# Antibody substitutions at a tyrosine-centred site on a phage tail assembly chaperone

A tyrosine on a helix, next to a loop of polar and aliphatic residues, marks the binding site on this target, a bacterial entry for phage tail assembly chaperone protein E (or 41 or 14). The binder is an antibody Fv.

Target sequence, possibly a single domain: MAYQIEVKQIKPFPVAEFEVTVSGKTQTTHIVSLEESYFKKLTEGRITAEKLVYLSFEFLLDREPNTSILKRFNLREINHYFPEYENEIVTMF

Starting design: VH: EVQLVESGGGVVQPGGSLRLSCAASGFSFKSSILSWIRQAPGKGLEWVSGIERGSDKTYYRDSVKGRFTISRDNSRKTLYLQMNSLRAEDTAVYYCARNLILQKDAPTLAYWGQGTTVTVSS VL: DIVMTQTPLSLPVTPGEPASISCRSNQDLEDSDGDNYLEWYLQKPGQSPRLLIYKASDRASGVPDRFSGSGAGTDFTLRISRVEAEDVGVYYCMQSLEYPPTFGQGTKVDIK

Folding the sequences together gives this model.
């Protein structure tokens, strides 16, 4: 299923927040929190925080419809649900 | 699209057995919390059994513990409920249901099948 | 097991008017992160249940904004701001804080 993903940062670090709008059959909006320590650990400065959140939604939407994703969540929860996330996402930088 | 389709219901005598199946598609089956919920004729909803992500941690309401066994086959994307030693009070429509993801392993019942009917009568 | 008690059990409504359903638990439903694990479901006549509200106040995808949930701890409310004819059915609250998840008795909403 094809989705359009828009990411907008709405709060700065040290705990950034992003508004993510996913347009598909149904439009959904999500608030994603991202801790600066997790961002730096995962990316090591290779991409922007907005790009990381965007790629993370591509990862999720490859596996799940947008309607099953929580309205509000912390980005670190993805690896809890999908243990392959941290290994795969770094290959997408 | 998320789909859950129950099957395996039927009429059985007290003490008999049935195995219910729930065929699933449209989501990551192995990463799902899955549940069985039942509704006796004219009655409310009753959670019966659940299985966390993976296949090794299961939960049961007390009245079915020891008689019912929940299991999942990730390769077939199918949830099962083996029901043994059936009693008249087990008569109900049985639904399977699946959680929202990224919610702290809570068994929220976000998607439901259409149900399969189990009738236990002599 | 956590006991969930709904009131009223029967709620006749007039289209266009507000409606409210109360759900009380015998235990605090707040988790360590401050979230309340209370859900509302609607079962329309002849249909499977549908999730309306989770975490006490978050609407599930596709649920109209006339439905709202509120409350914390042990006392929760589902409110329909302007009832429509298609809102008839049985409403259930459920706690998802701990196993086994448990439902309230249901509230049957009918048009007067």
């Amino acid at each position: 299923m094809a989705y359009q993903i828009e990411v907008k940062q709405i709060k700065p670090f040290p705990v950034a927040e992003f508004e993510v709008t996913v347009s598909g059959k149904t439009q959904t909006t999500h608030i994603v929190s991202l801790e600066e320590s997790y961002f730096k650990k995962l990316t090591e400065g290779r991409i922007t925080a907005e790009k990381l959140v965007y790629l993370s939604f591509e990862f999720l939407l490859d596996r799940e419809p947008n309607t099953s994703i929580l309205k509000r969540f912390n980005l670190r929860e993805i690896n809890h649900y999908f243990p392959e996330y941290e290994n795969e996402i770094v290959t997408m930088f | 699209e998320v789909q859950l389709v129950e099957s395996g219901g039927g009429v059985v005598q007290p003490g008999g057995s049935l195995r219910l199946s729930c065929a699933a598609s449209g989501f990551s089956f192995k990463s799902s919390i899955l549940s069985w919920i039942r509704q006796a004729p004219g009655k409310g909803l009753e959670w019966v059994s659940g299985i966390e992500r993976g296949s090794d941690k299961t939960y049961y309401r007390d009245s079915v513990k020891g008689r019912f066994t929940i299991s999942r086959d990730n390769s077939r994307k199918t949830l099962y409920l083996q029901m043994n030693s059936l009693r008249a009070e087990d008569t109900a429509v049985y639904y399977c249901a699946r959680n929202l993801i990224l919610q702290k392993d809570a068994p929220t019942l976000a998607y439901w099948g259409q149900g399969t009917t189990v009738t236990v009568s002599s | 097991d956590i006991v969930m008690t709904q009131t009223p059990l029967s709620l006749p409504v007039t289209p266009g008017e507000p409606a409210s359903i109360s759900c009380r638990s015998n235990q605090d439903l707040e988790d360590s992160d401050g979230d309340n694990y209370l859900e509302w479901y609607l079962q329309k006549p002849g249909q499977s249940p549908r999730l309306l509200i989770y975490k006490a106040s978050d609407r599930a995808s596709g649920v109209p904004d006339r439905f709202s949930g509120s409350g914390a701890g042990t006392d929760f409310t589902l409110r329909i701001s302007r009832v429509e004819a298609e809102d008839v059915g049985v409403y259930y609250c459920m706690q998802s804080l701990e196993y086994p998840p448990t439902f309230g008795q249901g509230t049957k909403v009918d048009i007067k």

All structures and outcomes here are computed predictions, and none has been tested in the laboratory. Numbering runs sequentially along each chain rather than following an antibody scheme.

In the starting model, that tyrosine, target Y81, meets all three heavy-chain CDR loops. CDR-H3 also reaches the target loop from E64 to L70, while the light chain touches target T67, L70 and K71.

## 1. Heavy-chain positions 28 and 101

The first round pairs S to V at heavy-chain position 28 with I to Y at position 101, and predicted affinity falls sharply. Originally, S28 in CDR-H1 makes backbone hydrogen bonds to target R63 and E64, and I101 in CDR-H3 nestles among target E64, I69, Y81 and F82. The variant cannot be placed reliably, so its contacts are unknown. Tyrosine may be too large for that space, though the valine could also contribute.

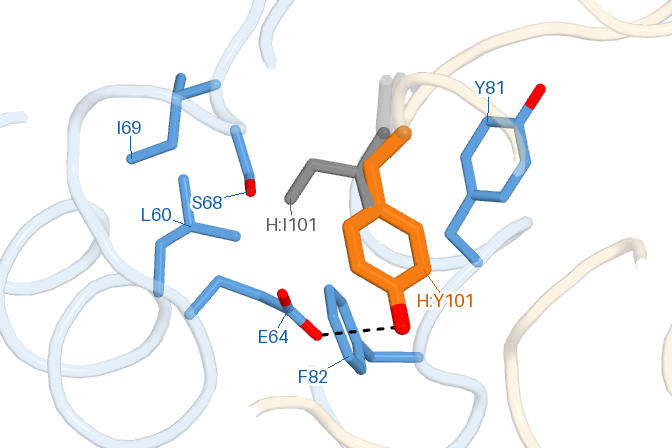
I to Y at heavy-chain position 101 near target E64, I69, Y81 and F82, with the old side chain gray, the new one orange and target residues blue. In every panel, a dashed line is a polar contact in that particular model; the discussion ignores those that don't recur across predictions.

## 2. Heavy-chain position 104 and light-chain position 61

With K to F at heavy-chain position 104 and S to W at light-chain position 61, predicted affinity is lower. Both residues at CDR-H3 position 104 only graze target Y81. In CDR-L2, serine rests on target T67, whereas tryptophan also covers target T28, T29, H30 and K71 and hydrogen-bonds to the I69 backbone. The broader contact does not explain the decline.

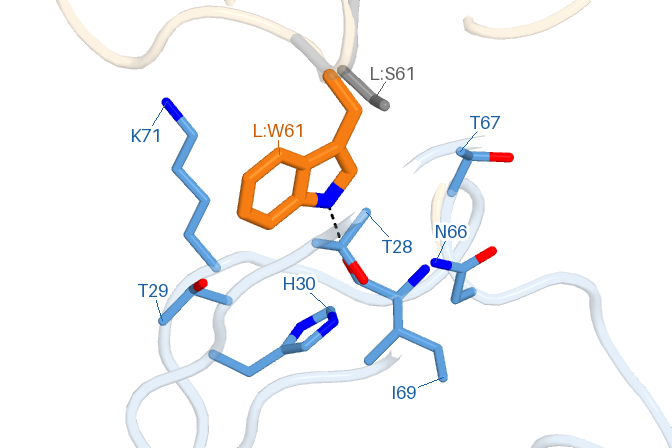
S to W at light-chain position 61, with target T28, H30, T67, I69 and K71.

## 3. Heavy-chain positions 28 and 100

Substituting S to D at heavy-chain position 28 and L to I at position 100 leaves predicted affinity about the same. D28 keeps the contacts with target E64 and F82 but loses the backbone bond to R63. In CDR-H3, I100 stays against target L70 and trades S68 for I69. The chemistry is largely preserved, and the starting design is retained.

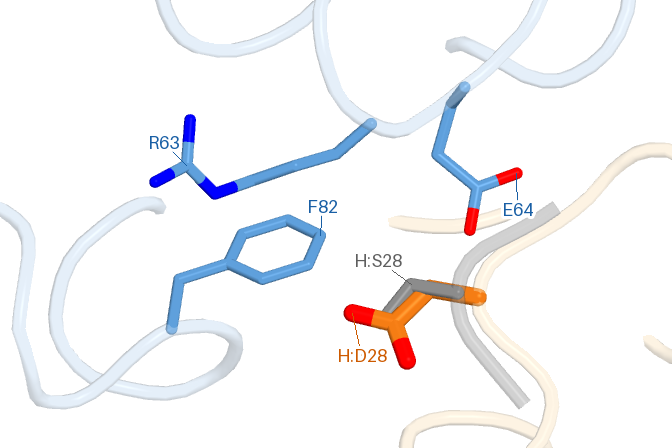
S to D at heavy-chain position 28, with target R63, E64 and F82.

## 4. Heavy-chain position 100 and light-chain position 58

Predicted affinity falls when L to I at heavy-chain position 100 accompanies D to N at light-chain position 58. I100 holds target L70 but leaves S68. In CDR-L2, D58 lies just within reach of target K71, and N58 has no stable partner. Removing a negative charge near that lysine may cost a weak attraction, although the round does not isolate this.

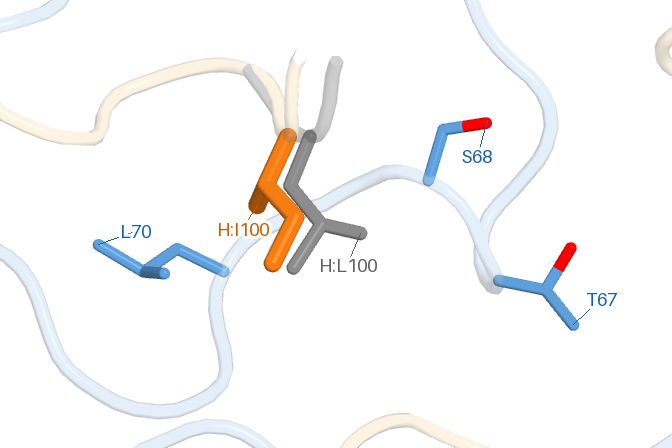
L to I at heavy-chain position 100, with target T67, S68 and L70.

## 5. Heavy-chain positions 101 and 105

I to F at heavy-chain position 101 and D to K at position 105 give much lower predicted affinity. The original D105 hydrogen-bonds to target H80 and, through its backbone, to Y81, but the variant has no dependable structure for comparison. The result again suggests that an aromatic ring crowds the space around heavy-chain I101, though the charge reversal could be responsible too.

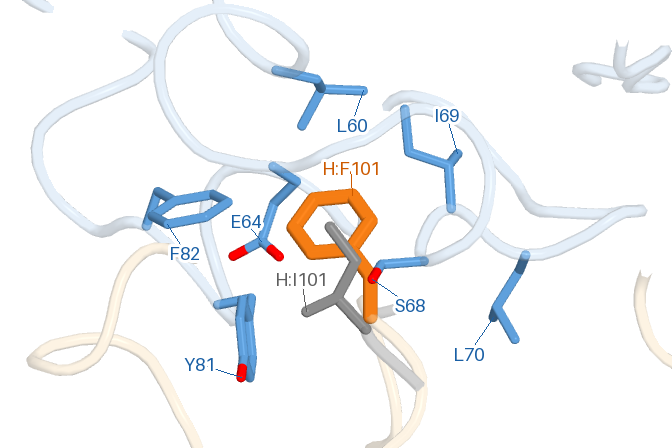
I to F at heavy-chain position 101, with target L60, E64, I69, Y81 and F82.

## 6. Heavy-chain position 28 and light-chain position 58

This round combines S to Y at heavy-chain position 28 with D to E at light-chain position 58, and predicted affinity is lower. Y28 gains a hydrogen bond to target E84 but gives up the backbone bond to R63, and heavy-chain S31 comes away from target F82. Light-chain E58 remains marginal to target K71. The new bond may not repay the disturbance to CDR-H1.

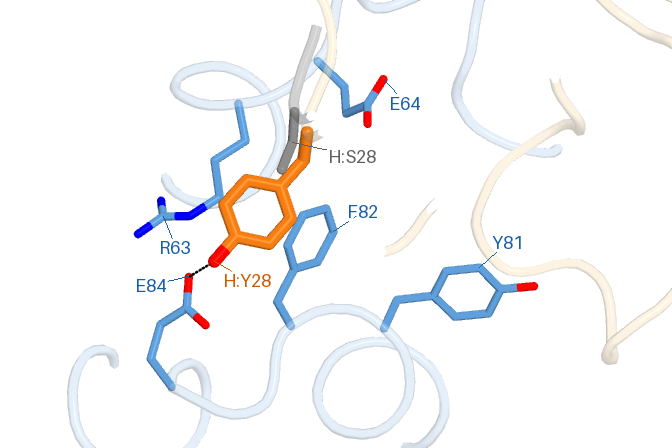
S to Y at heavy-chain position 28, with target R63, E64, F82 and E84.

## 7. Heavy-chain positions 27 and 110

With F to I at heavy-chain position 27 and A to L at position 110, predicted affinity rises. Position 27 in CDR-H1 only brushes the target before and after. In CDR-H3, leucine reaches target S68, where alanine has no lasting contact. Nearby, heavy-chain N99 gains a hydrogen bond to target Y81 and heavy-chain L102 meets target L70, although some other contacts lapse. The pair may seat CDR-H3 more snugly, and both substitutions are carried forward.

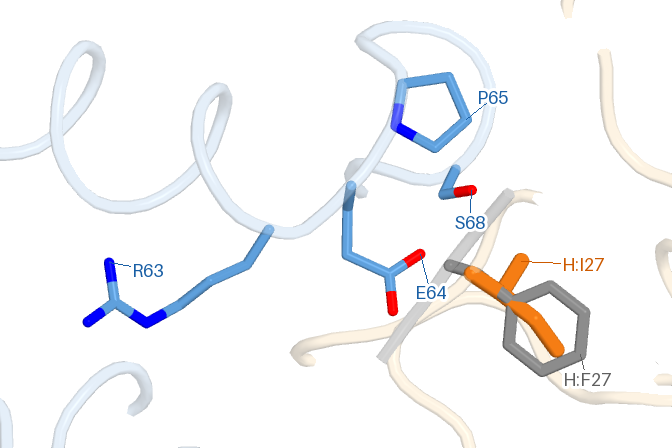
F to I at heavy-chain position 27, with target R63, E64, P65 and S68.

## 8. Heavy-chain positions 99 and 110

N to D at heavy-chain position 99 and L to V at position 110 make predicted affinity far lower than in the best design so far. D99 loses the hydrogen bond to target Y81, and the shorter V110 leaves target S68 and merely skims T67. Bonds from heavy-chain R53 and light-chain Y54 to the target backbone also disappear, suggesting that the disruption spreads beyond CDR-H3.

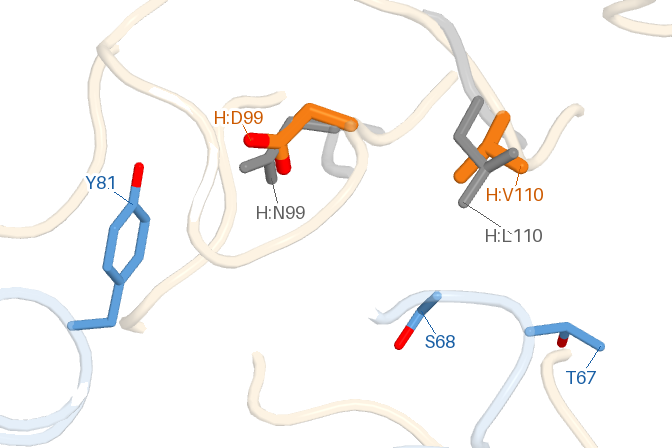
N to D at heavy-chain position 99 and L to V at position 110, with target T67, S68 and Y81.

## 9. Heavy-chain positions 103 and 104

After Q to W at heavy-chain position 103 and K to Y at position 104, predicted affinity falls. W103 lies against target L70, as glutamine does. Y104 loses the backbone hydrogen bond that K104 makes to target Y81 and sits only loosely by target E77 and Y81. These rings appear to add bulk to CDR-H3 without finding useful new surface.

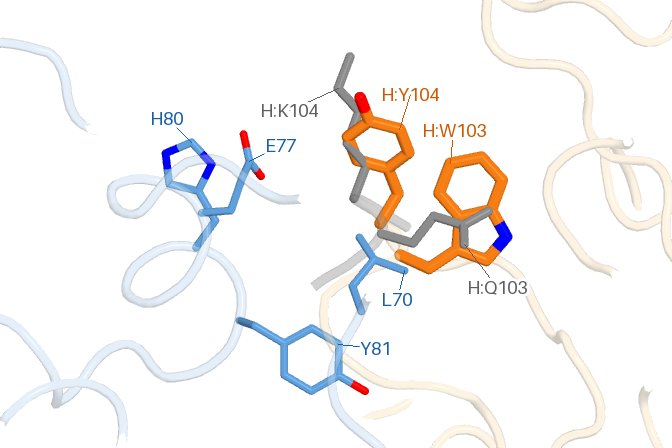
Q to W at heavy-chain position 103 and K to Y at position 104, with target L70, E77, H80 and Y81.

## 10. Heavy-chain positions 31 and 111

The substitutions S to I at heavy-chain position 31 and Y to L at position 111 lower predicted affinity. In CDR-H1, I31 touches target Y81 and F82 but lacks the hydroxyl with which serine bonds to the Y81 backbone. At the end of CDR-H3, L111 loses both the tyrosine's hydrogen bonds to target T67 and S68 and its packing against S68. Either change could account for the result.

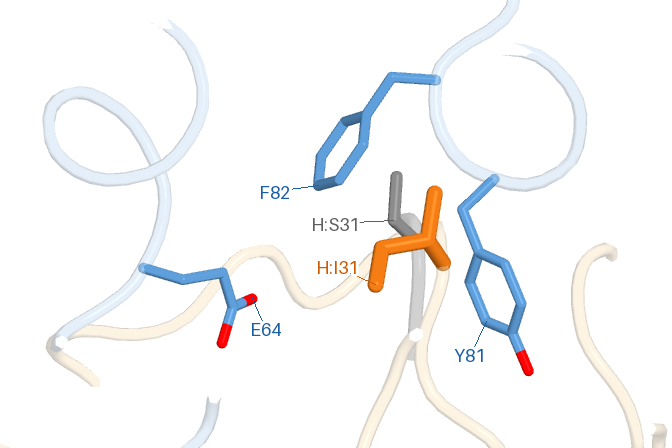
S to I at heavy-chain position 31, with target E64, Y81 and F82.

## 11. Heavy-chain position 100 and light-chain position 37

L to I at heavy-chain position 100 returns with Y to R at light-chain position 37, and predicted affinity is higher. The contacts offer no clear reason. Both aliphatic side chains rest on target L70, and neither residue at CDR-L1 position 37 steadily touches the target. Light-chain D33 even approaches the like-charged target E77, a repulsion that arginine might soften. Both substitutions join the best design so far.

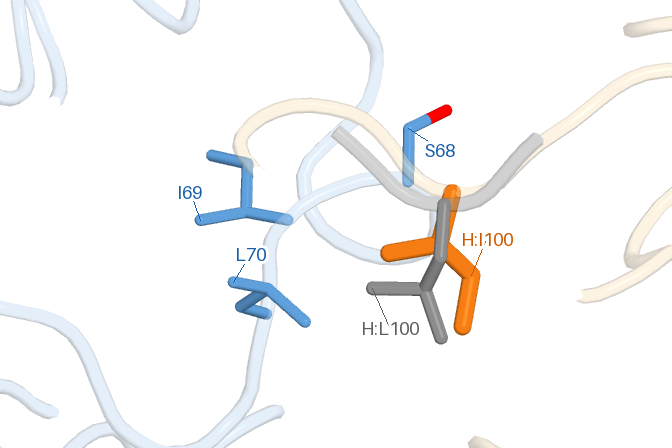
L to I at heavy-chain position 100, with target S68, I69 and L70.

## 12. Heavy-chain positions 100 and 103

With I to G at heavy-chain position 100 and Q to S at position 103, predicted affinity falls steeply. I100 and Q103 both press against target L70, which their small replacements hardly reach, and heavy-chain L102 loses target L60 and L70. Uncovering this hydrophobic patch is a likely cause, and glycine may also loosen the loop.

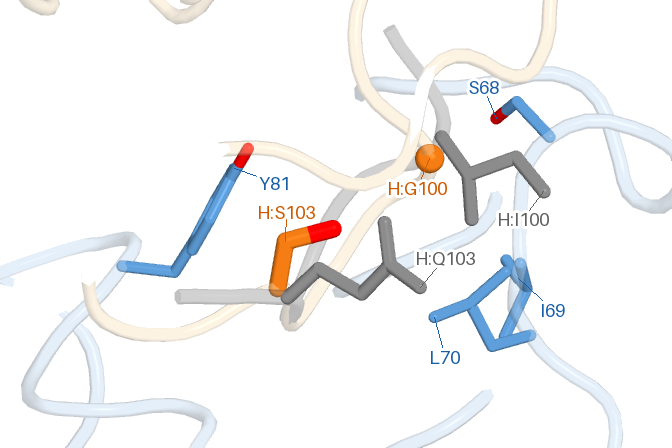
I to G at heavy-chain position 100 and Q to S at position 103, with target S68, L70 and Y81.

## 13. Heavy-chain positions 98 and 110

R to N at heavy-chain position 98 and L to A at position 110 yield far lower predicted affinity. R98, at the base of CDR-H3, forms a salt bridge with target E64 that neutral asparagine cannot reproduce. L110 is only lightly engaged with target T67 and S68 at this stage, so the lost charge seems the likelier cause. That remains tentative, because the variant's binding geometry is uncertain.

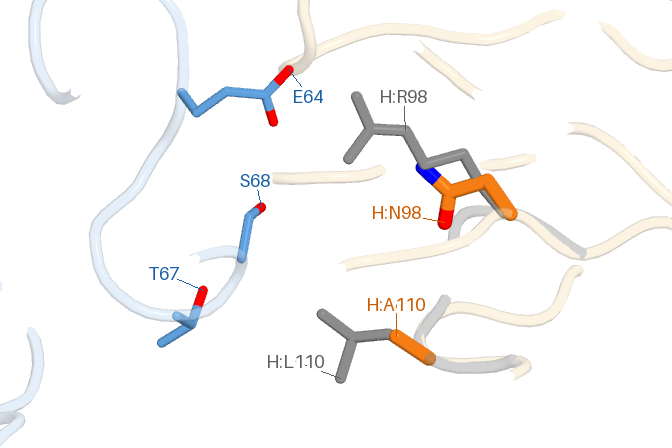
R to N at heavy-chain position 98 and L to A at position 110, overlaid on the earlier design's pose, with target E64, T67 and S68.

## 14. Heavy-chain position 111 and light-chain position 61

Combining Y to D at heavy-chain position 111 with S to L at light-chain position 61 brings a large fall in predicted affinity. D111 loses the hydrogen bonds to target T67 and S68 and scarcely reaches the loop. Light-chain L61 keeps target T67 and adds T28. Loss of the ring, as in round 10, and extra bulk at position 61, as in round 2, are both plausible causes.

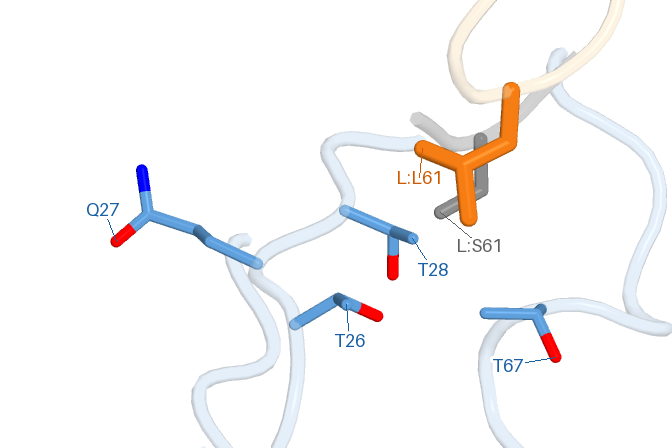
S to L at light-chain position 61, with target T26, Q27, T28 and T67.

## 15. Heavy-chain position 111 and light-chain position 101

After Y to F at heavy-chain position 111 and P to L at light-chain position 101, predicted affinity rises. F111 gives up the hydrogen bonds to target T67 and S68 and instead lies against S68. Heavy-chain V2, I27 and S28 gain packing with target P65, E64 and F82, respectively. Alongside rounds 10 and 14, this suggests that the ring matters more than its hydroxyl. Light-chain position 101, in CDR-L3, makes no stable target contact in either form but could act indirectly. Both substitutions are kept.

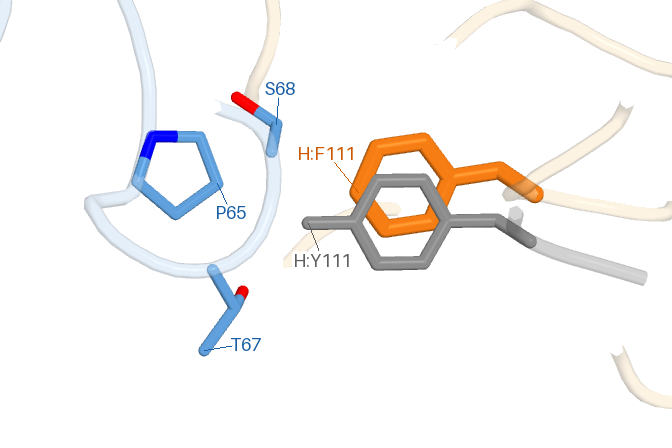
Y to F at heavy-chain position 111, with target P65, T67 and S68.

## 16. Heavy-chain positions 99 and 100

This round makes N to M at heavy-chain position 99 and I to Q at position 100, and predicted affinity is much lower. Beforehand, N99 hydrogen-bonds to target Y81 and I100 covers target L70. No trustworthy arrangement emerges for the variant. Methionine is a poor hydrogen-bond partner and glutamine is polar, so each may be mismatched to its neighbour.

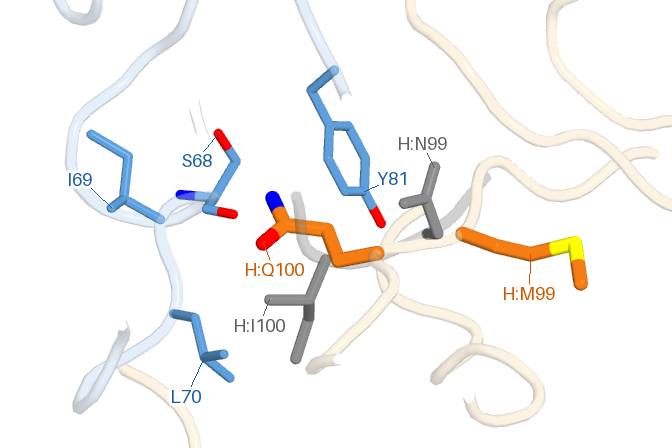
N to M at heavy-chain position 99 and I to Q at position 100, overlaid on the earlier design's pose, with target S68, L70 and Y81.

## 17. Heavy-chain positions 28 and 100

With S to T at heavy-chain position 28 and I to L at position 100, predicted affinity falls. T28 keeps the contacts with target E64 and F82 but bonds to the R63 backbone through its side chain instead of its own backbone. L100 adds target S68 to L70. Light-chain Y54 also gains contacts, while heavy-chain K104 leaves target E77. These mixed shifts do not clearly explain the decline, and neither substitution is kept.

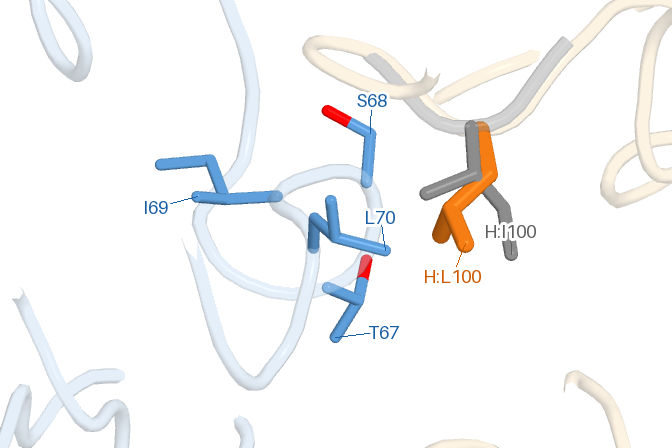
I to L at heavy-chain position 100, with target T67, S68, I69 and L70.

## The resulting design

The best design overall comes from round 15, with far higher predicted affinity than the start. Its heavy chain carries F to I at position 27, L to I at 100, A to L at 110 and Y to F at 111. Its light chain carries Y to R at position 37 and P to L at 101. These substitutions arrive in pairs, so their individual contributions are unresolved.

Final sequence: VH: EVQLVESGGGVVQPGGSLRLSCAASGISFKSSILSWIRQAPGKGLEWVSGIERGSDKTYYRDSVKGRFTISRDNSRKTLYLQMNSLRAEDTAVYYCARNIILQKDAPTLLFWGQGTTVTVSS VL: DIVMTQTPLSLPVTPGEPASISCRSNQDLEDSDGDNRLEWYLQKPGQSPRLLIYKASDRASGVPDRFSGSGAGTDFTLRISRVEAEDVGVYYCMQSLEYPLTFGQGTKVDIK

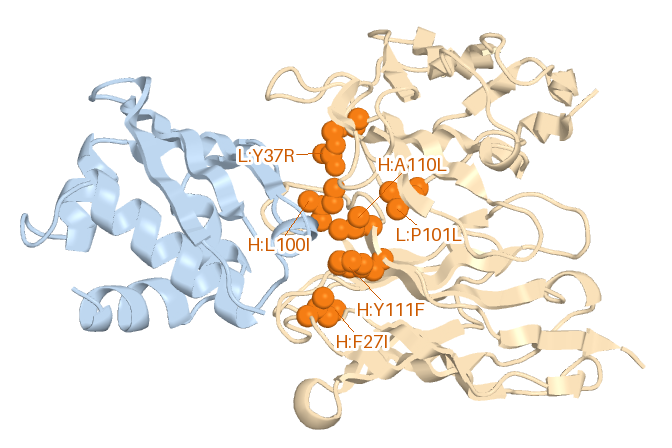
The whole final complex, with the target pale blue, the binder pale orange and side chains that differ from the start as orange spheres.

## What the predictions favor

The predictions favor an interface carried by heavy-chain CDR-H3. It places a positive R98 against target E64, a neutral hydrogen-bonding N99 against target Y81, and aliphatic side chains at positions 100 to 102 across target I69, L70, F73, I78, Y81 and F82. Heavy-chain Q103 helps cover target L70, while leucine at heavy-chain position 110 and an aromatic ring at 111 rest on target S68. Around this core, the favored design keeps small serines at heavy-chain positions 28 and 31 and light-chain position 61, with light-chain D58 beside target K71.

Judging from the paired substitutions, the heavy-chain changes to avoid are aromatic residues at 101, 103 or 104, loss of the charge at 98, replacement of N99, glycine or a polar residue at 100, a shorter side chain at 110 and removal of the ring at 111. Bulky residues at heavy-chain position 28 or light-chain position 61 also accompany lower predicted affinity, even when they reach more of the target.